# Binding the edge of a pentapeptide repeat protein

How does a binder grip a surface where oily side chains, backbone groups and charges lie side by side? Nonpolar groups favor burial, while polar ones need a partner to replace the water they lose. This is the problem posed by our target, a pentapeptide repeat-containing protein from Enterobacterales, and our binder is an antibody Fv. Every structure and binding outcome here is computed rather than measured.

Target sequence: FMLCDFSGADLTGTEFIGCQFYDRDSRQGGNFSRVILKDASFRSCDLSMADFRYASALGLEIRECRAQG

Starting design: VH: QVQLQQSGPRLVRPSQTLSLTCAISGDSSSNIVSSDSWIRQSPSRGLEWLGRTFSRLKQSNDYAVSVKSRITVNPDTSRNQFTLQLNSVTPEDTALYYCARLEYDIRGPKMRSSFYWGQGTLVTVSS VL: QSALTQPASVSGSPGQSITISCTGTSSNIGYHDFVNWYQQHPDKAPKVLLYEVDQRPSGVSSRFSGSKSGNTASLTISGLQAEDQADYHCSSSDISGLRVFGGGTKLTVL

The predicted pose of the binder on its target:
């Protein structure tokens, strides 16, 4: 789950497919704070408890993702 | 609070194009990620999901196999609307049509999802 | 023919618990936890009752609960009340992200 901290990253146009960003043991979601998600997409991901504060989401697509919490 | 208001004709002749509009009102912040769908309901088929569009700069539509050759769903973000066009209709396309929106609100520390339905439009396809 | 199979009708008396099943395949219900349940009263649009198998939106009574095992999702209504008389629909996404619905279940409260 060390790959779950993307804070401050530029993820423009990145496509995440089938990704598990939620850690059930720690109950922590992925850290996407302050990321650039311009034209990025998530499909079939677990985005439960994910942190998107201050993220740029222009053109972001979310398809069939878990978003509990 | 998001609200969906549908408009469009209630009678369409066979072989023509069925066109409906769904107007969206309420919060439309850049931090809300959404997908917009059309769903129809008939006594013989129940609820059928027809397709969806994403209301952002990059568009990637998904359509049900049963209608894929005849359907277009178009976003119109400048008017905060999206439309359904279903070509070459037959009486089997007679149904109650709903628009719907799935939103992910990413403004807070944790993402939230919400689902909204329009009021429904009964469309009859007959001569 | 609906992609998800629901019983056409169920009935129960006030105060009882009833369960409505929604059976799909390993490519939809068995693949994800993206199962929704909708309640629909006559002449009304469907309204979300449960999402992601067992999550209740704000304002939905705790009498409504959901579960999933294998390729079958279930909606349980405890403490049945007259106003629960309605049609109930399930939906899921398939592997490709396309949405599918069940055929609907008419609940009659005796």
């Amino acid at each position: 789950f060390m790959l779950c901290d993307f804070s401050g990253a530029d993820l423009t146009g990145t496509e995440f497919i089938g990704c598990q960003f939620y850690d059930r043991d720690s109950r922590q979601g992925g850290n996407f704070s302050r990321v650039i998600l311009k034209d990025a997409s998530f499909r079939s991901c677990d985005l439960s408890m994910a942190d998107f504060r201050y993220a740029s989401a222009l053109g972001l697509e979310i398809r069939e993702c878990r978003a509990q919490g | 609070q998001v609200q969906l208001q549908q408009s469009g004709p209630r009678l369409v002749r066979p072989s023509q194009t069925l066109s409906l509009t769904c107007a969206i009102s309420g919060d439309s912040s850049s931090n809300i990620v959404s997908s917009d769908s059309w769903i129809r309901q008939s006594p013989s088929r129940g609820l059928e999901w027809l397709g969806r569009t994403f209301s952002r700069l990059k568009q990637s539509n998904d359509y049900a196999v049963s209608v894929k050759s005849r359907i277009t769903v178009n976003p119109d973000t400048s008017r905060n609307q999206f439309t359904l066009q279903l070509n070459s209709v037959t009486p089997e396309d007679t149904a109650l049509y709903y628009c719907a929106r799935l939103e992910y609100d990413i403004r807070g520390p944790k993402m939230r999802s919400s689902f909204y339905w329009g009021q429904g439009t009964l469309v009859t396809v007959s001569s | 023919q609906s992609a998800l199979t629901q019983p056409a009708s169920v009935s129960g008396s006030p105060g009882q618990s009833i369960t409505i099943s929604c059976t799909g395949t390993s490519s939809n219900i068995g693949y994800h936890d993206f199962v929704n349940w909708y309640q629909q009263h006559p002449d009304k649009a469907p309204k979300v009752l449960l999402y992601e198998v067992d999550q209740r939106p704000s304002g939905v009574s705790s009498r409504f609960s959901g579960s999933k095992s294998g390729n079958t999702a279930s909606l349980t209504i405890s403490g049945l009340q007259a106003e629960d008389q309605a049609d109930y629909h399930c939906s899921s996404s398939d592997i490709s992200g396309l949405r599918v619905f069940g055929g609907g279940t008419k609940l009659t409260v005796l």

Numbering runs sequentially along each chain. Binder residues carry a VH or VL label, and unlabelled residues belong to the target.

At the start, CDR-H3 covers a nonpolar patch that includes Leu47, Phe52, Ile62 and Ala67. CDR-H2 faces Glu61, Arg63 and Glu64, while VL meets the stretch from Glu64 to Gln68. Each step modifies the working design, the best so far, and is compared with it.

## CDR-H2 and the nonpolar patch

Step 1 is VH Q59W, replacing a glutamine that only grazes Glu61. The variant's predicted affinity comes out behind the starting design's. No reliable pose emerges, so contacts cannot explain the loss, and the glutamine stays.

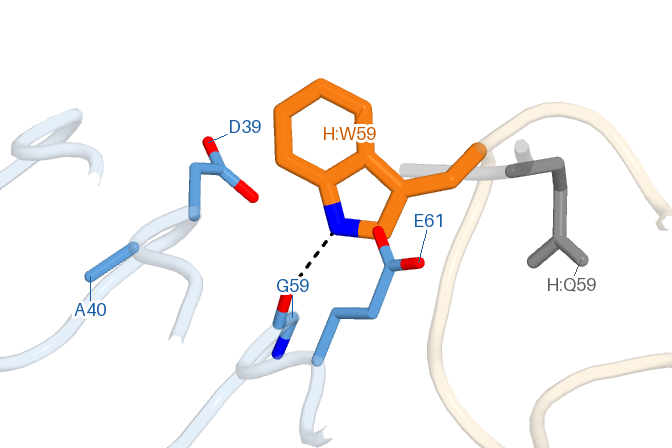
VH Q59W, with the old side chain in gray, the new one in orange, and target Asp39, Ala40, Gly59 and Glu61 in blue. These views use one predicted model apiece and draw its polar contacts as dashes; a bond that most other predictions lack is treated as absent in the text.

Step 2 combines VH I106L, VH M111L and VL S96Y. VH Ile106 rests on Phe52, VH Met111 lies against Leu47, Phe52 and Ala67, and VL Ser96 brushes Arg43. Predicted binding is far stronger, and this becomes the working design.

Both leucines keep the old packing partners, and VH Leu111 adds a backbone-to-backbone hydrogen bond with Ala50. The backbone of VL Tyr96 bonds to Arg43, and VL Asp54 gains a salt bridge with Arg66, although some other VL contacts disappear. Leucine may fit the patch better, but no single substitution can take the credit.

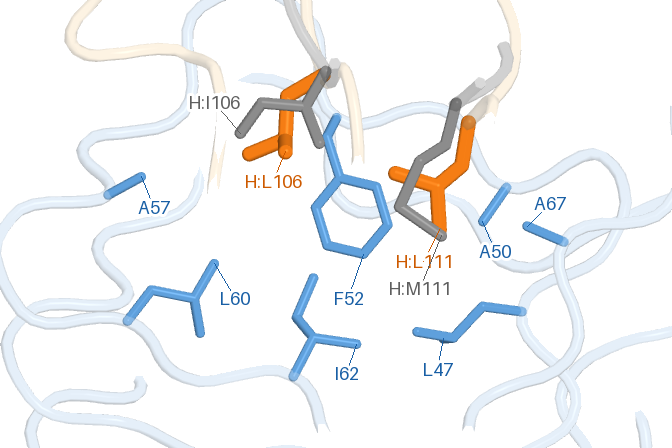
VH M111L and I106L with target Leu47, Ala50, Phe52, Ala57, Leu60, Ile62 and Ala67.

Step 3 combines VH L111S, VH S113Y and VL G97Y. The leucine sits in the nonpolar patch, while the serine skims Ala67 and the glycine skims Glu64. Incorporating these is predicted to reduce affinity greatly, and they are dropped. There is no dependable pose; lost packing or added bulk could be responsible.

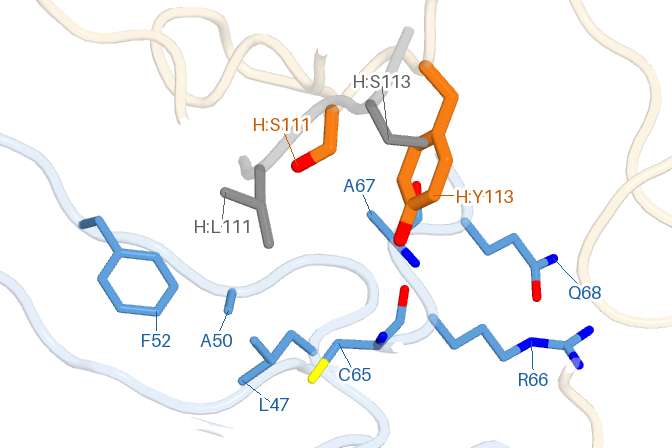
VH L111S and S113Y, laid onto the earlier design's pose, with target Leu47, Ala50, Phe52, Cys65, Arg66, Ala67 and Gln68.

Step 4, VH G108M, replaces a CDR-H3 glycine in faint contact with Asp51 and Arg53. It makes modelled binding weaker and is set aside. The methionine merely grazes Arg53, while hydrogen bonds from VH Tyr104 and VL Glu52 to the target's backbone are lost. Glycine's flexibility may help the loop settle.

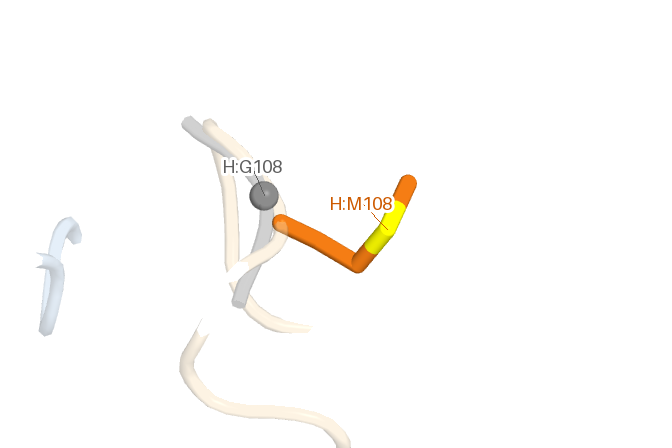
VH G108M, with no target residue near enough to draw.

## The CDR1 loops and CDR-H3

Step 5, VL H32Y, replaces a CDR-L1 histidine that lightly touches Ser44. Its computed affinity comes out behind the working design's, so the histidine stays. The tyrosine packs against Ser44 and VL Phe34 gains contacts, but VL Asp54 loses its salt bridge with Arg66. The added packing may not repay the lost charge pair.

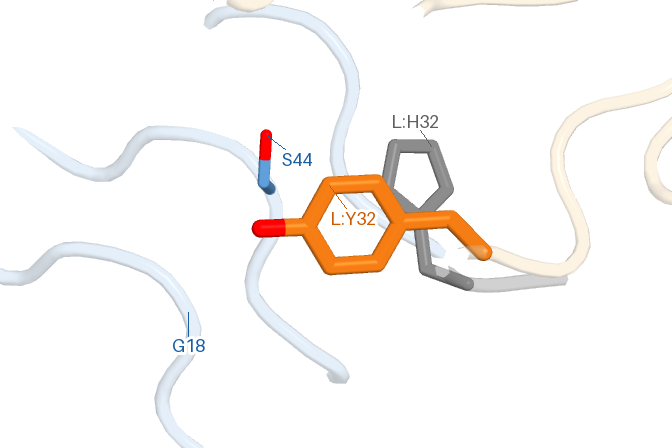
VL H32Y with target Gly18 and Ser44.

Step 6 makes VH L111S alone, removing the leucine that contacts Leu47, Phe52 and Ala67. Binding afterward is predicted to be far weaker, and the leucine is retained. No trustworthy pose results, but serine is probably too small and polar for a patch that methionine and leucine both cover. This substitution could by itself account for step 3.

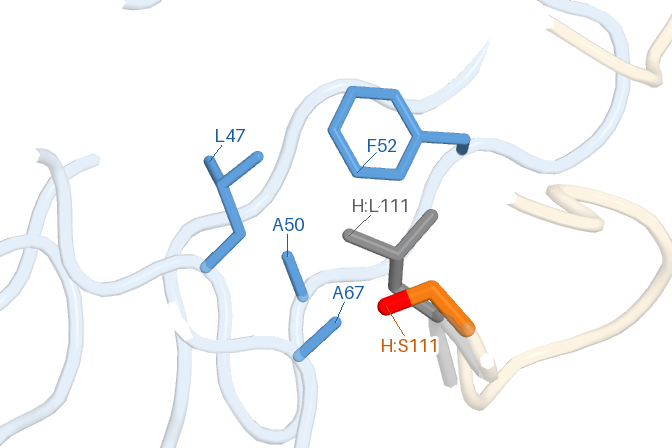
VH L111S with target Leu47, Ala50, Phe52 and Ala67.

Step 7, VH S30D, changes a CDR-H1 serine with no consistent target contact. Incorporating it is expected to boost affinity, and it joins the working design. The aspartate only just reaches Ala57, so the contacts do not explain the gain.

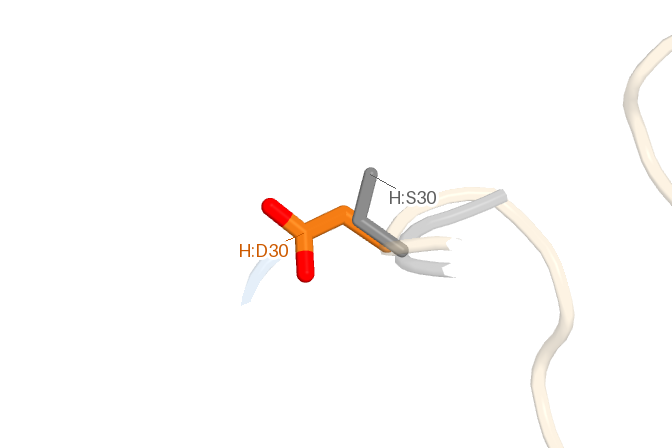
VH S30D, with no target residue close enough to show.

Step 8 combines VH L106S, VH G108A and VL S93N. The leucine lies on Phe52, the glycine skims Asp51 and Arg53, and the serine hydrogen-bonds to Glu64. The set makes predicted binding far weaker and is discarded. Uncovering Phe52 is a plausible cause, but there is no reliable pose and the effects cannot be separated.

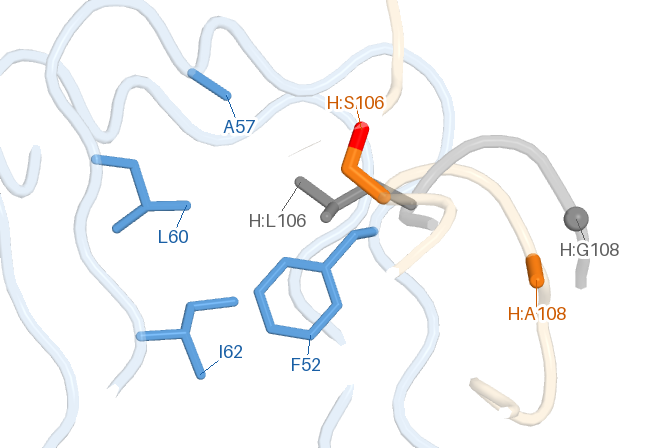
VH L106S and G108A, laid onto the earlier design's pose, with target Phe52, Ala57, Leu60 and Ile62.

## The charged strand and its neighboring loops

Step 9, VH F54Y, adds a hydroxyl to a CDR-H2 ring lying against Glu61 and Arg63. Predicted affinity comes out about even, and the working design is unchanged. The tyrosine keeps only the packing on Arg63. VH Asp62 loses a salt bridge with Arg63 as VL Glu52 gains one with Arg66, changes that may offset each other.

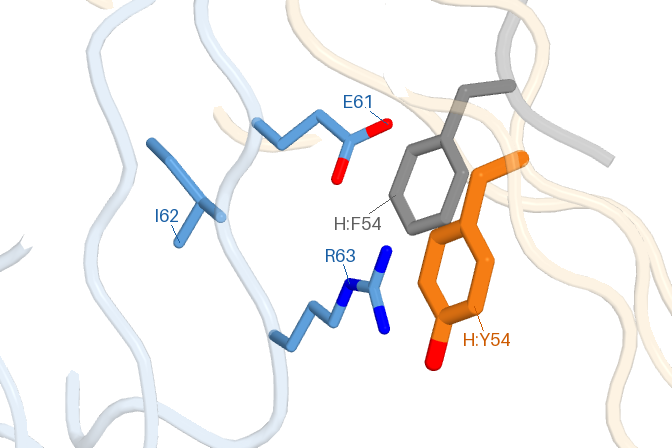
VH F54Y with target Glu61, Ile62 and Arg63.

Step 10, VH S60D, replaces a serine hydrogen-bonded to Glu61. Modelled binding is about the same, so the serine stays. The aspartate presses a negative charge against Glu61, but its backbone bonds to Arg63, perhaps balancing the repulsion.

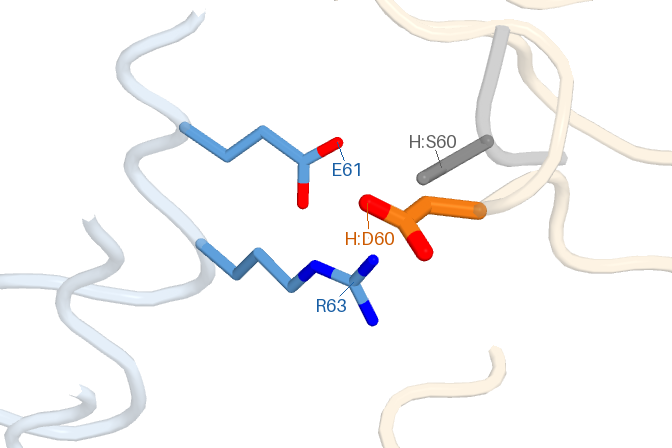
VH S60D with target Glu61 and Arg63.

Step 11 combines S60N, L106I and P109G in VH. The serine bonds to Glu61, the leucine covers Phe52, and the proline brushes Ala50, Asp51 and Arg53. Incorporating them is predicted to reduce affinity sharply, and none is kept.

The asparagine still bonds to Glu61, and the isoleucine still meets Phe52. The glycine gains a backbone bond with Phe52, but VH Leu111 loses its own with Ala50. Exchanging rigid proline for glycine, or moving the branch point at VH 106, may reshape CDR-H3.

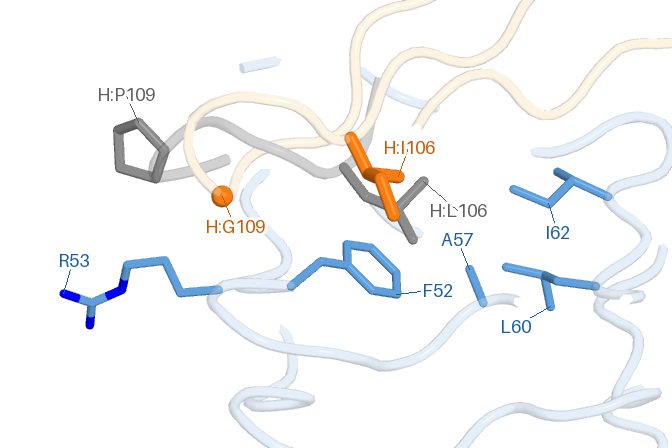
VH L106I and P109G with target Phe52, Arg53, Ala57, Leu60 and Ile62.

Step 12, VH S113K, replaces a CDR-H3 serine that hardly reaches Ala67. It makes computed binding stronger and is carried forward. The lysine packs against Ala67 and hydrogen-bonds to the backbone of Cys65, while VL Gln55 gains a bond to the backbone of Gly69. Lysine's reach seems to outweigh some packing lost by VH Tyr104 and VL Ser93.

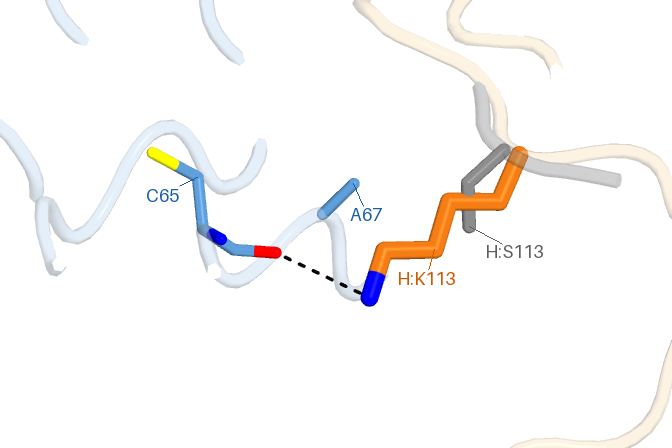
VH S113K with target Cys65 and Ala67.

## Across CDR-H2 and CDR-H3

Step 13 makes VH Q59W in the current working design, where the glutamine has no persistent target contact. Predicted affinity comes out roughly even, and the substitution is not adopted. The tryptophan spreads over Ser41, Glu61, Ile62 and Arg63, so more contact need not mean a better prediction. The contrast with step 1 suggests that its effect depends on the surrounding sequence.

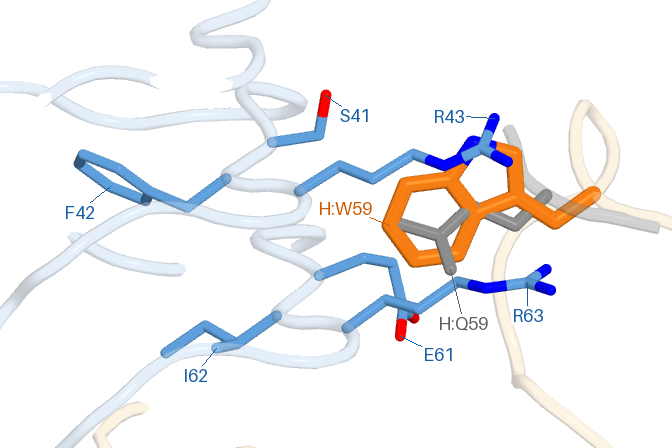
VH Q59W with target Ser41, Phe42, Arg43, Glu61, Ile62 and Arg63.

Step 14 combines F54I, K58D and Y104E in VH. The phenylalanine rests on Arg63, the lysine grazes Glu61, and the tyrosine packs against Ile62 and bonds to the backbone of Cys65. Predicted binding is far weaker, and the set is dropped.

The isoleucine meets Glu61 and Arg63, and the aspartate finds no steady partner. The glutamate keeps Ile62 but lacks the Cys65 bond, and VH Leu111 loses its hold on Ala50 and Phe52. A charge beside the nonpolar patch may unseat CDR-H3, although that substitution is not isolated.

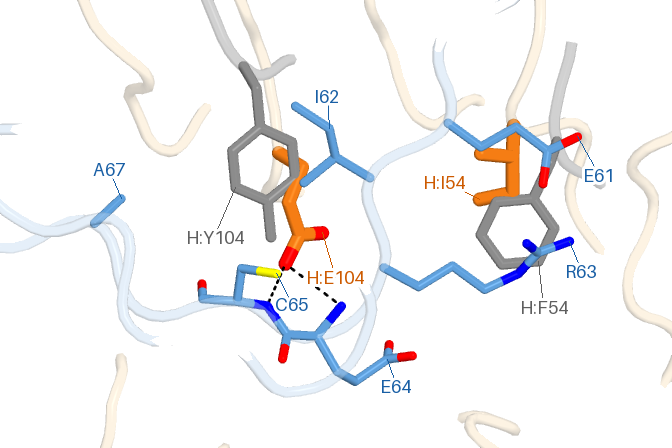
VH Y104E and F54I with target Glu61, Ile62, Arg63, Glu64, Cys65 and Ala67.

Step 15, VH R107Q, replaces an arginine in glancing contact with Arg53. Incorporating it is expected to reduce affinity, so the arginine stays. The glutamine touches Arg53 just as lightly, while VH Asn31 loses its bond to the backbone of Ala55. Removing a like charge might seem helpful, so the cost may be indirect.

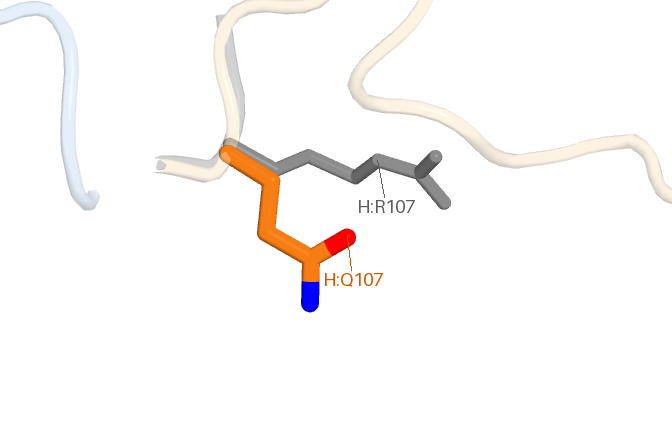
VH R107Q, with no target residue near enough to draw.

Step 16 combines K58T, P109E and K110L in VH. VH Lys58 skims Glu61, the proline brushes Ala50, Asp51 and Arg53, and VH Lys110 lies against Met49 and Gly69. Together they make modelled binding far weaker and are rejected.

The threonine has no stable contact, while the other two keep their predecessors' partners. VL Gln55 loses its bond to Gly69, and VH Ser60 gains one to Arg63. These shifts hardly explain so large a loss; altered charge or loop shape may contribute.

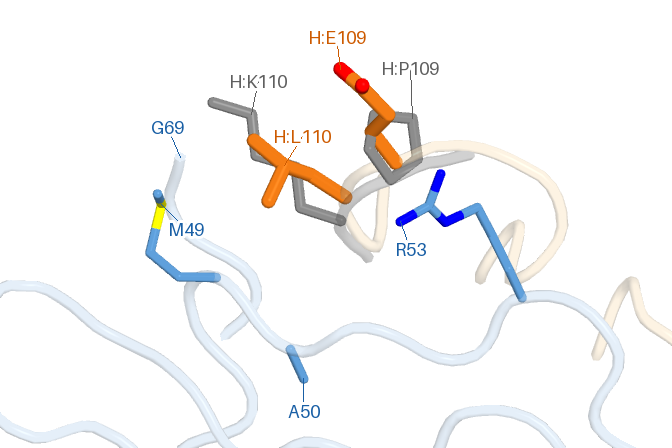
VH K110L and P109E with target Met49, Ala50, Arg53 and Gly69.

Step 17 combines F54Y, Q59W and Y104E in VH. The phenylalanine contacts Arg63, the glutamine has no regular partner, and the tyrosine engages Ile62 and Cys65. Predicted affinity comes out far behind, and the working design stands.

VH Tyr54 meets Glu61 and Arg63, while the tryptophan makes no lasting contact. As in step 14, VH Glu104 lacks the Cys65 bond and VH Leu111 loses Ala50 and Phe52. Since the other substitutions are about neutral in steps 9 and 13, Y104E is the likeliest cause.

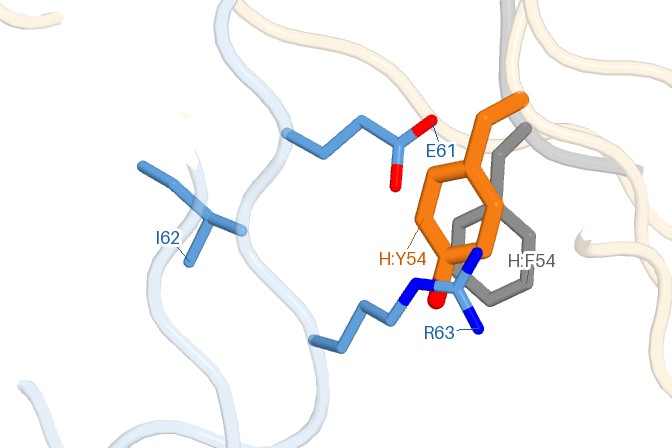
VH F54Y with target Glu61, Ile62 and Arg63.

## The whole interface

The best design is the one from step 12, carrying VH S30D, I106L, M111L and S113K with VL S96Y. It is predicted to bind far more strongly than the start, and its interface is modelled with confidence.

Final design: VH: QVQLQQSGPRLVRPSQTLSLTCAISGDSSDNIVSSDSWIRQSPSRGLEWLGRTFSRLKQSNDYAVSVKSRITVNPDTSRNQFTLQLNSVTPEDTALYYCARLEYDLRGPKLRKSFYWGQGTLVTVSS VL: QSALTQPASVSGSPGQSITISCTGTSSNIGYHDFVNWYQQHPDKAPKVLLYEVDQRPSGVSSRFSGSKSGNTASLTISGLQAEDQADYHCSSSDIYGLRVFGGGTKLTVL

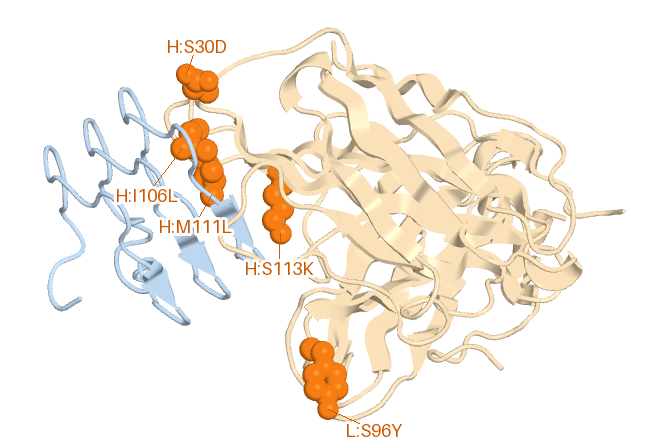
The final complex, with the target in pale blue, the binder in pale orange, and side chains that differ from the start as orange spheres.

The predictions favor a nonpolar CDR-H3 core over Leu47, Phe52 and Ala67, with leucine at VH 111 and, on less direct evidence, VH 106. Beside it, they favor side chains that both pack and hydrogen-bond to the target's backbone, as VH Tyr104 and VH Lys113 do. Aspartate is preferred at VH 30, for unclear reasons. Around this core, the best model pairs opposite charges: VH Asp62 with Arg63, VH Arg52 with Glu64, and VL Asp33 with Arg66.

The predictions disfavor serine at VH 111, methionine at VH 108, glutamine at VH 107, tyrosine at VL 32 and probably glutamate at VH 104. They also suggest protecting the backbone bond between VH Leu111 and Ala50, whose loss repeatedly accompanies much weaker predicted binding.